# A nanobody against a LysR substrate-binding domain

The target is a LysR substrate-binding domain-containing protein from Alphaproteobacteria.

Target sequence: MITLTEEGERLLGHARLILEDIALAEADLAKRRDAPEGLVRVGVTTALGLFISRTLLGELYERYPLLQVELLMSDWHGSMIEEGLDAAFRIGHVAEDHLIQRRICDITRVLVAAPSYLAERGPAARAEDLSGHELIGYGYDRDPVTWSVDGLTVRVEGRFKSNSSALAHQAALAGLGIGLLPAFQVHDDLSHGRLSPVLPASTIAPLHLSIVYRPGRRLPPRTRMFIEFSKEKLELLVGA

Starting nanobody, numbered sequentially rather than by an antibody scheme: EVQLVESGGGLVQAGGSLRLSCVASGIIVKLSPLAWYRQPPGNERDWVATIEGDEINYADSVKGRFTVSRDNAKNTLYLQMNSLEPEDTATYYCWDILRTIWGQGTLVTVSS

Predicted starting complex, target first:
């Protein structure tokens, strides 16, 4: 059995970073040489999948007309192998330490409510006012949901909770309370006045958006190109 | 780094006009959903208008009096305000909806 010295572990860390940079450079060069074709199966959340389908796929197909894409809703804890995914988008912490993780950008979030809810319940002028409102929960387990708004920890209490941000989005549109939702998900409602921002000057930590895929394999040109295109466009459109 | 810088505010008499500018850096104005909001003294920020692509939406209180436009070559968003009323007195803000970034604001005061 071979173990590494401290110096060996530091070198291994640097070597891994160098090899990752080389792989990225090779993927870029392959993009220039070969037209990507074939099917890419990609895991997404519902909300991100809707955004990608609406904003990115048209241009993707114009640039790479032989590419085919399947977007599949996947559990963040599911196996990419068992689901047959070539890559997956992840929002927030990525628990799968056996996957290659590439950071795409940060996703901003905004507190929103329907104008009808605010007309009935009144506005919130400061983060402390949130405790007097109906708050729409979004979380994956039975643990209490909390928000950090201007450094204040707010317990999310209300009549509705879901493990789907898409369902929390609909609850906000229905006037059921205040929700904390990704800006990319609600921007059209904000643009049309179907939702109003709440505490729009407040500081709320963003979420990390990443794309993950299996290590130790040469990626097909179709997958490398999808990853590179997605990173470029998402960073341009929604990156902070 | 994304920045939005508003300008063009000032003192104007009722019935007058002003044009506000929002100069953007770090984003492409043509591609970004952008909004104008205003904050009357002692009040919350109120929606004024939004532009996304070729679609422009206005709050009822400003329809017919305010016009949003942009200059893509200058990467600038504009708000033309006509027939100003004292109730239009506010600090006006430009907002990048997708990135939730605000400008510093420009004060408009409408005297009777």
């Amino acid at each position: 059995m071979i173990t590494l010295t401290e110096e060996g572990e530091r070198l291994l860390g640097h070597a891994r970073l160098i090899l990752e940079d080389i792989a990225l450079a090779e993927a870029d060069l392959a993009k220039r040489r070969d037209a990507p074709e074939g099917l890419v199966r990609v895991g997404v959340t519902t909300a991100l999948g809707l955004f990608i389908s609406r904003t990115l796929l048209g241009e993707l197909y114009e640039r790479y007309p032989l590419l085919q894409v399947e977007l599949l809703m996947s559990d963040w804890h599911g196996s990419m192998i068992e689901e047959g995914l070539d890559a997956a988008f992840r929002i927030g912490h990525v628990a799968e330490d056996h996957l290659i993780q590439r950071r795409i950008c940060d996703i901003t979030r905004v507190l929103v409510a329907a104008p009808s809810y605010l007309a009935e319940r009144g506005p919130a002028a400061r983060a402390e006012d949130l405790s007097g409102h109906e708050l729409i929960g979004y979380g994956y387990d039975r643990d209490p949901v909390t928000w950090s708004v201007d450094g204040l920890t707010v317990r999310v209490e209300g009549r509705f909770k879901s493990n789907s941000s898409a369902l929390a989005h609909q609850a906000a549109l229905a006037g059921l309370g205040i929700g904390l939702l990704p800006a990319f998900q609600v921007h059209d409602d904000l643009s049309h006045g179907r939702l109003s921002p709440v505490l729009p000057a407040s500081t709320i930590a963003p979420l990390h958006l990443s794309i993950v895929y299996r290590p130790g394999r040469r990626l097909p040109p179709r997958t490398r190109m999808f990853i590179e295109f997605s990173k470029e466009k998402l960073e341009l459109l929604v990156g902070a | 780094e994304v920045q939005l810088v508003e300008s063009g505010g000032g003192l104007v008499q009722a019935g007058g006009s002003l044009r506000l500018s929002c100069v953007a850096s770090g984003i492409i104005v043509k591609l970004s959903p952008l909004a104008w909001y205003r904050q009357p003294p002692g009040n919350e920020r109120d929606w004024v208008a939004t532009i996304e692509g070729d679609e422009i939406n206005y709050a009822d209180s400003v329809k017919g009096r305010f016009t949003v436009s942009r200059d893509n070559a200058k990467n600038t968003l504009y708000l033309q305000m006509n027939s100003l009323e004292p109730e239009d007195t506010a600090t006006y803000y430009c907002w990048d909806i997708l990135r939730t970034i605000w400008g510093q604001g420009t004060l408009v005061t409408v005297s009777s």

All the structures here are computed, and the effect of each mutation is inferred from them rather than measured.

## The CDR loops around target H187 and S191

The first mutant, P33->H/T50->V, sends predicted binding sharply down from that of the starting design, our initial parent. In the parent, P33 of CDR1 grazes the target's H187 and S191, and T50 of CDR2 rests against S191. Valine keeps threonine's shape but lacks its hydroxyl, while histidine adds a bulky polar ring. Either could spoil the fit, but the mutant has no reliable docking position to inspect.

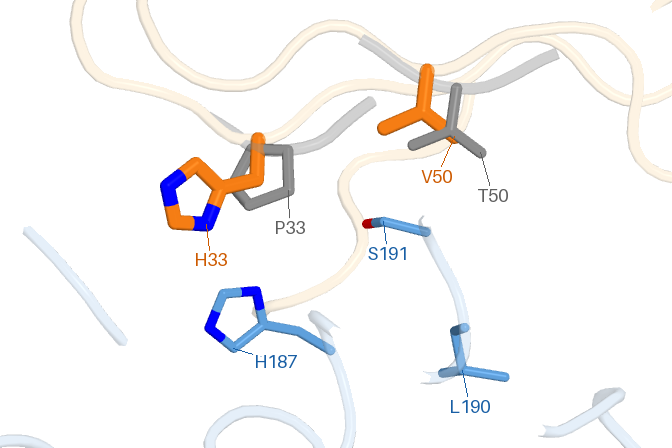
T50->V and P33->H are shown with old side chains in gray, new ones in orange, and target H187, L190 and S191 in blue. Here and below, any dashes link polar atoms that lie close in one sampled model; the description keeps to bonds found in a majority of the models.

If the binder takes L31->F/E52->L/L98->F/R99->P, the complex is expected to form far less readily. The parent's L31 touches target L236, and its E52 hydrogen-bonds to target H187 and S191. In CDR3, L98 lies against the target's F184 and H187 and makes a backbone hydrogen bond to T108, while R99 bonds to the target backbone at L236, L237 and G239. Leucine and proline cannot supply those side-chain hydrogen bonds, and proline also constrains the loop. No convincing complex emerges, and we cannot single out a cause.

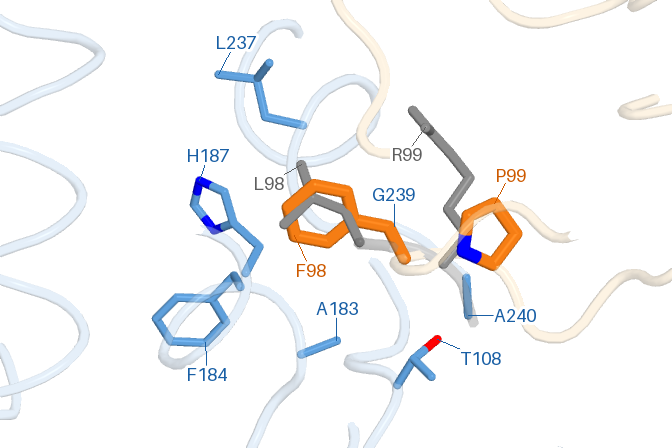
L98->F and R99->P are shown with target residues including T108, F184, H187, L237 and G239.

K30->G, in CDR1, is about neutral for predicted binding, so the parent stays. Neither lysine nor glycine holds a steady contact here, which probably explains the tolerance. The binder's framework W47 picks up a contact with target G193, without evident benefit.

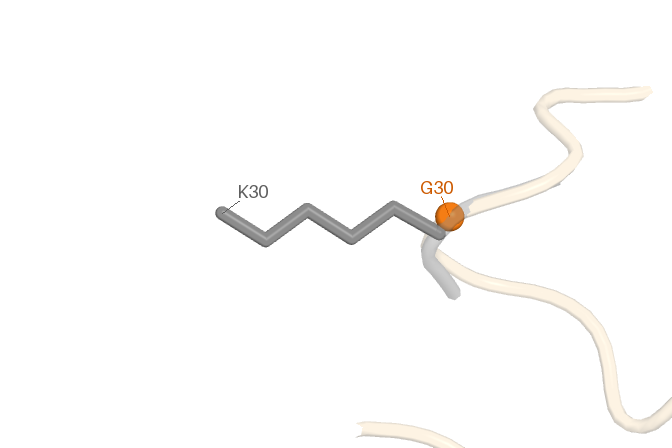
K30->G is shown with no target residue near enough to draw.

T50->L/N57->L/L98->Y/T100->Q comes out as a large predicted loss. The parent's T50 and N57 both meet target S191, the asparagine through a hydrogen bond to its backbone, and leucines would make that patch greasy. In CDR3, tyrosine needs more room than L98, and glutamine lengthens the side chain lying on target T108. The mutant cannot be placed with confidence, so these possibilities remain entangled.

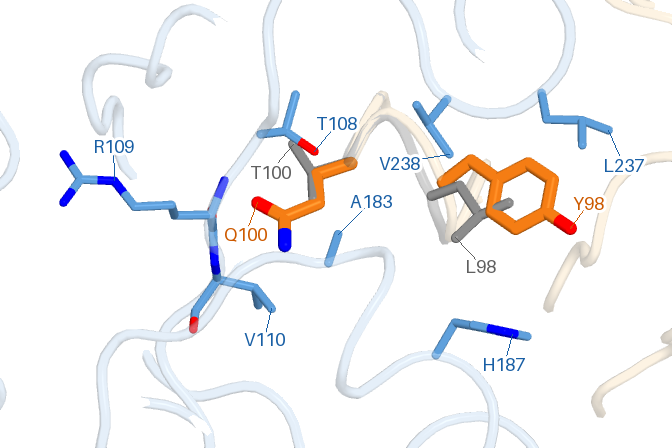
L98->Y and T100->Q are laid onto the parent's pose, near target residues including T108, V110, A183 and H187.

P33->G/I97->E greatly weakens predicted binding. The parent's I97, in CDR3, sits against target H187 and L190. Glutamate would bring a charge onto that partly hydrophobic surface, near the target's acidic D188, while glycine at 33 would loosen CDR1. Both are plausible costs, though there is no trustworthy complex in which to check them.

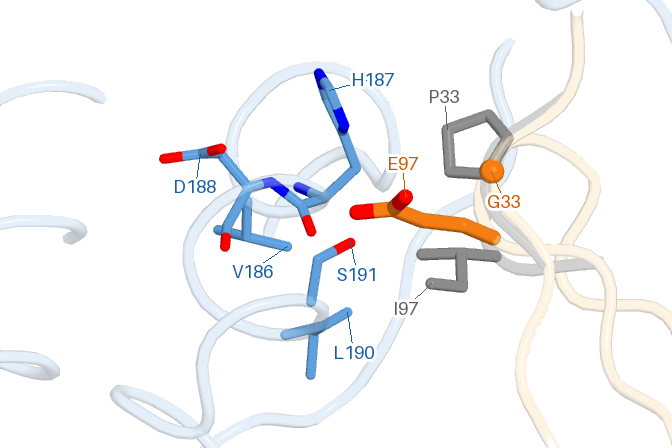
I97->E and P33->G are laid onto the parent's pose, near target residues including H187, D188, L190 and S191.

For S32->I/P33->L/L34->I/T100->Q, predicted affinity improves, and this mutant becomes the parent. L33 now rests on target H187, which proline only brushed. Q100 keeps threonine's contact with target T108 and reaches on to V110 and A183. Binder positions 32 and 34 make no steady contact before or after.

The framework engages more as well: the binder's Y37 hydrogen-bonds to the backbone of target L190, and W47 settles against S191 and H192. In CDR2, E52 loses its bond to target H187 but also escapes the like charge of D188, and E55 lets go of target H192. Broader packing may explain the gain, but no single mutation can take the credit. Q100 also appeared in a mutant that fared badly, which shows how little a combination says about each member.

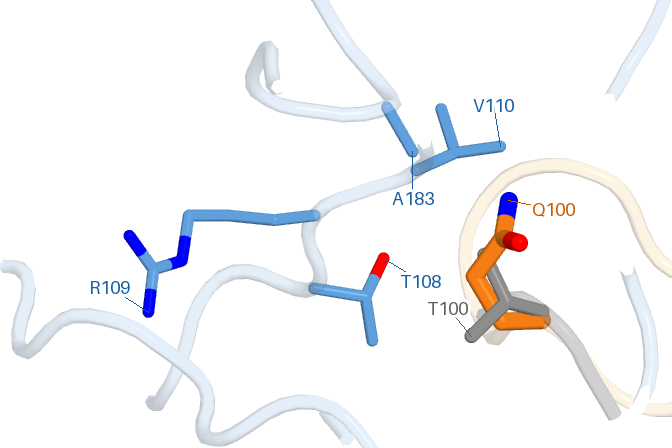
T100->Q is shown with target T108, R109, V110 and A183.

With I97->M alone, predicted binding drops steeply, and the binder no longer docks in a dependable way. The parent's isoleucine fits against target H187, L190 and S191. Methionine is also hydrophobic, but longer, unbranched and more flexible, so I infer that this spot needs a compact, branched shape as well as a nonpolar surface.

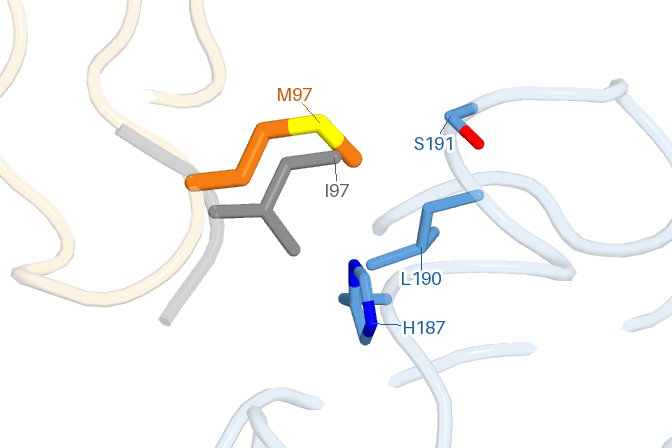
I97->M is shown with target H187, L190 and S191.

## CDR2 and CDR3, from target H192 to the C-terminal end

Given L31->N/L33->I/T50->N/E52->P, the complex should form less readily, by prediction, and the parent is kept. Binder position 31 is off the target either way, and I33 touches target H187 as leucine did. N50 still lies on target S191 but loses the hydrogen bond that T50 makes to its backbone in this parent. P52 gives up glutamate's glancing contact with H187. The missing bond is a reasonable suspect, although proline could also distort CDR2.

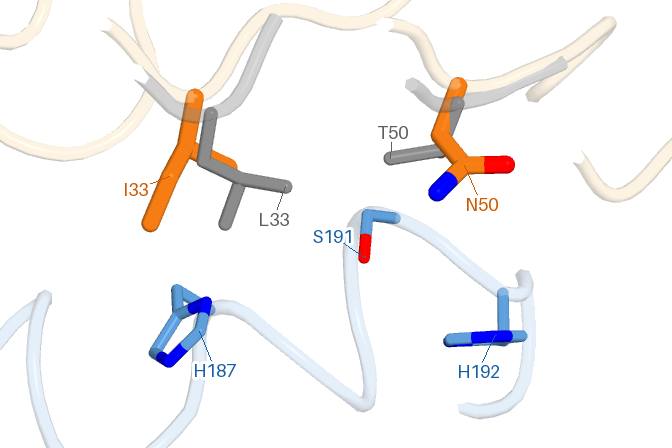
T50->N and L33->I are shown with target H187, S191 and H192.

E52->F is essentially neutral for modelled binding and is not carried forward. The glutamate only skims target H187, and the phenylalanine finds no lasting partner. An aromatic ring presumably adds little when it has nothing to lie against.

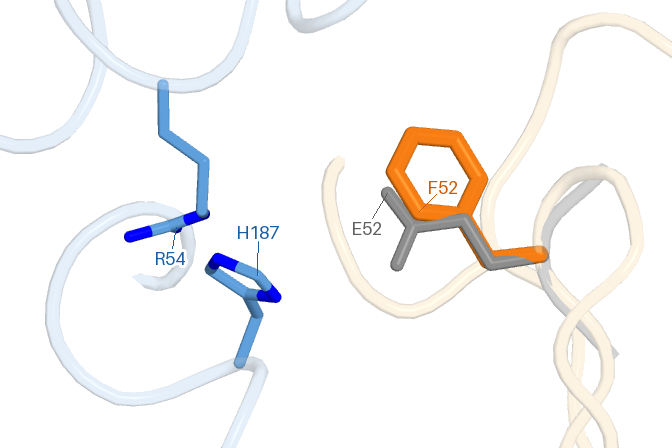
E52->F is shown with target R54 and H187.

L98->Q registers as a heavy predicted loss. The parent's leucine contacts target F184, H187 and V238. Glutamine keeps the backbone bond to T108, lies against L237 and V238, and even adds hydrogen bonds to the target backbone at L236, L237 and G239. However, it leaves F184 and H187. The new bonds apparently cannot repay the lost packing on those rings, perhaps because an amide must shed water to make them.

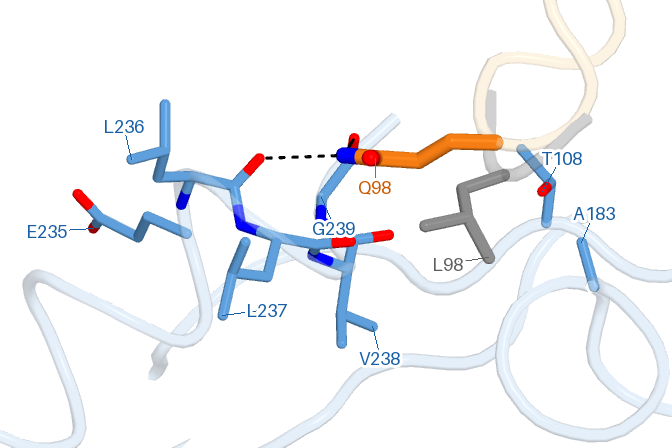
L98->Q is shown with target residues including T108, A183, L236, L237, V238 and G239.

L31->W/N57->K/W95->G/R99->K weakens predicted binding severely, leaving no credible arrangement of the two chains. The parent's W95 spans target V110, L190 and P197, and glycine removes that whole hydrophobic surface. The lysines also replace hydrogen-bonding residues: N57 now bonds to target H192, and R99 to the backbone of L236. L31 has no steady contact to lose. I suspect the loss of W95 most, but it is not tested alone.

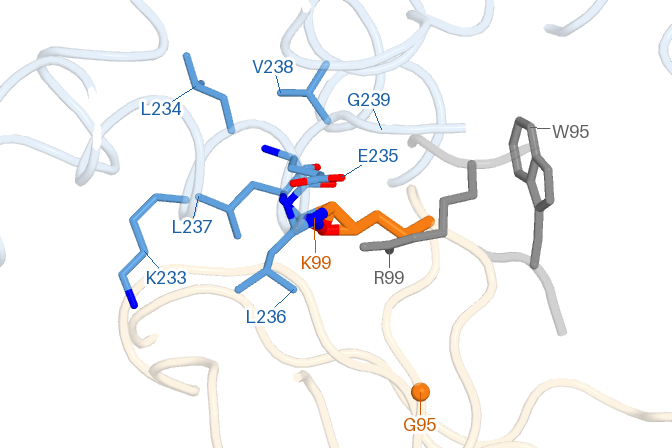
R99->K and W95->G are shown with the target stretch from K233 to G239.

For N57->Y/Q100->D, predicted affinity declines a long way, and the binder's placement becomes uncertain. The parent's N57 both touches and hydrogen-bonds to target H192, a geometry that the much larger tyrosine may not reproduce. Aspartate is shorter than Q100 and charged, a doubtful match for the largely nonpolar patch of target T108, V110 and A183. Either could account for the result.

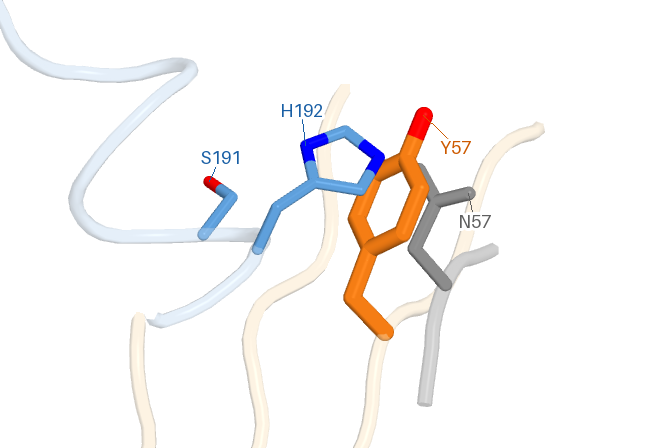
N57->Y is shown with target S191 and H192.

With I56->S, in CDR2, predicted binding goes up, and we have a new parent. Neither residue makes steady contact with the target. Elsewhere, the binder's E52 moves back near the like charge of target D188, and W102 loses its contact with target P197. These shifts do not explain the gain; an indirect effect on the loop's shape is possible.

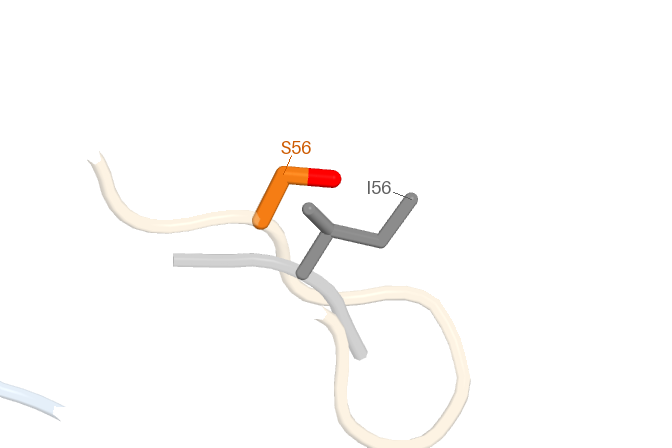
I56->S is shown with no target residue within drawing range.

Add G53->K/E55->G, and the complex is expected to form more readily, so both mutations pass into the parent. Neither position has a steady target contact before or after. The neighbouring E52 gains a hydrogen bond to target H192, while L33 eases off target H187 and Q100 off A183. Moving the glycine may let CDR2 turn differently, and the more positive charge may suit the approach to target D188. The two mutations cannot be separated.

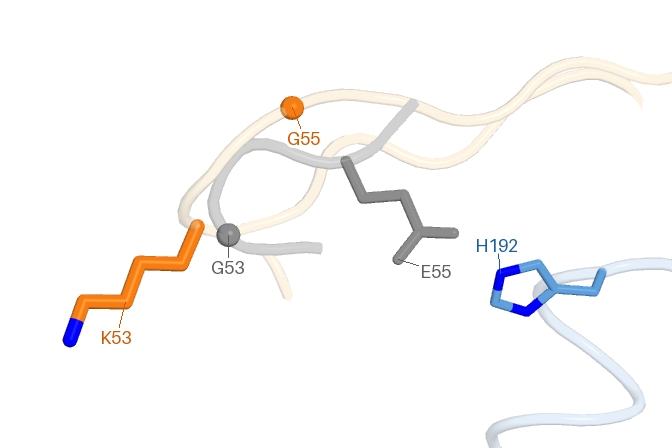
E55->G and G53->K are shown with target H192.

## The binder residues facing target F184 to S191

L33->Y/T50->S/I97->Y/L98->I is strongly destabilizing for the predicted complex, which has no well-defined geometry. In the parent, L33 only brushes target H187, I97 covers H187 and L190, and L98 nestles among A183, F184, H187 and L237. The tyrosines could crowd H187, and isoleucine moves the branch point of residue 98. Serine keeps the hydroxyl of T50 but loses a methyl beside target S191. Which matters most is unresolved.

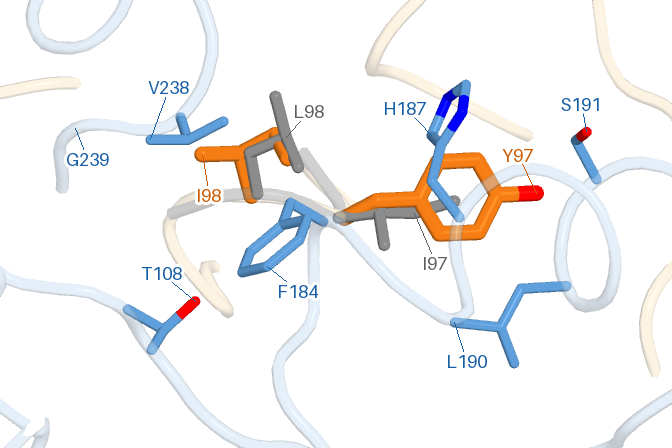
L98->I and I97->Y are shown with target residues including T108, F184, H187, L190 and S191.

L98->W is a large predicted loss, and the parent stands. Tryptophan keeps the backbone bond to target T108 and the contacts with F184 and H187. It reaches the target's F51 and V238 but gives up A183 and L237, while the binder's E44 gains a bond to the backbone of target A124. Since glutamine also fares badly here, the site seems to need both leucine's hydrophobicity and its size.

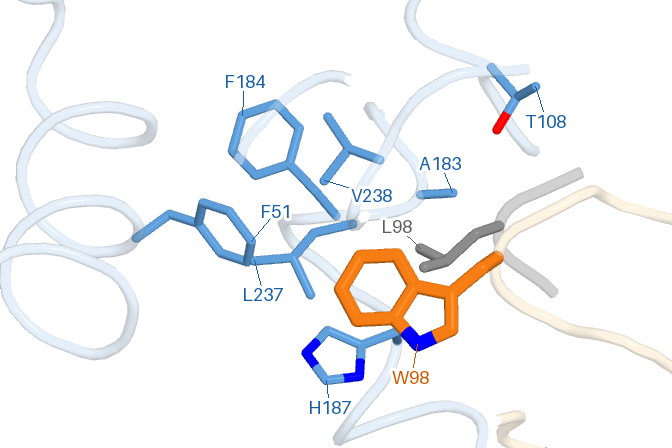
L98->W is shown with target residues including F51, A183, F184, H187, L237 and V238.

## What the target wants

The best design overall carries S32->I/P33->L/L34->I/G53->K/E55->G/I56->S/T100->Q. It is predicted to bind far better than the starting nanobody, with a confidently modelled interface.

Final sequence: EVQLVESGGGLVQAGGSLRLSCVASGIIVKLILIAWYRQPPGNERDWVATIEKDGSNYADSVKGRFTVSRDNAKNTLYLQMNSLEPEDTATYYCWDILRQIWGQGTLVTVSS

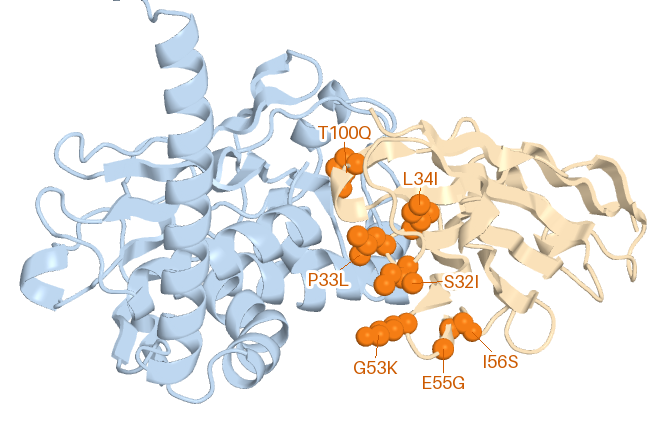
The final complex is shown with the target in pale blue, the binder in pale orange, and side chains that differ from the start as orange spheres.

The predictions favor a closely fitted hydrophobic core in CDR3: leucine at 98 against target A183, F184, H187 and L237, and isoleucine at 97 against H187 and L190. Those two have the firmest support, from single mutations. Beside them, the best design keeps the broad ring of W95 over target V110, L190 and P197, and a neutral glutamine at 100 along T108 and V110.

Around target S191 and H192, the favored design uses small hydrogen-bonding side chains, T50 and N57, with E52 also bonding to H192, though position 52 tolerated phenylalanine in an earlier parent. The framework contributes too: Y37, W47 and W102 combine aromatic packing on target S191 to G193, P197 and P200 with hydrogen bonds to the target backbone.

The predictions argue against a flexible replacement at 97, a polar or oversized one at 98 and, less directly, against removing W95 or putting bulk at 50 and 57. They favor keeping that core intact and varying the nearby loop residues, such as 53, 55 and 56, which can improve the modelled complex without touching the target.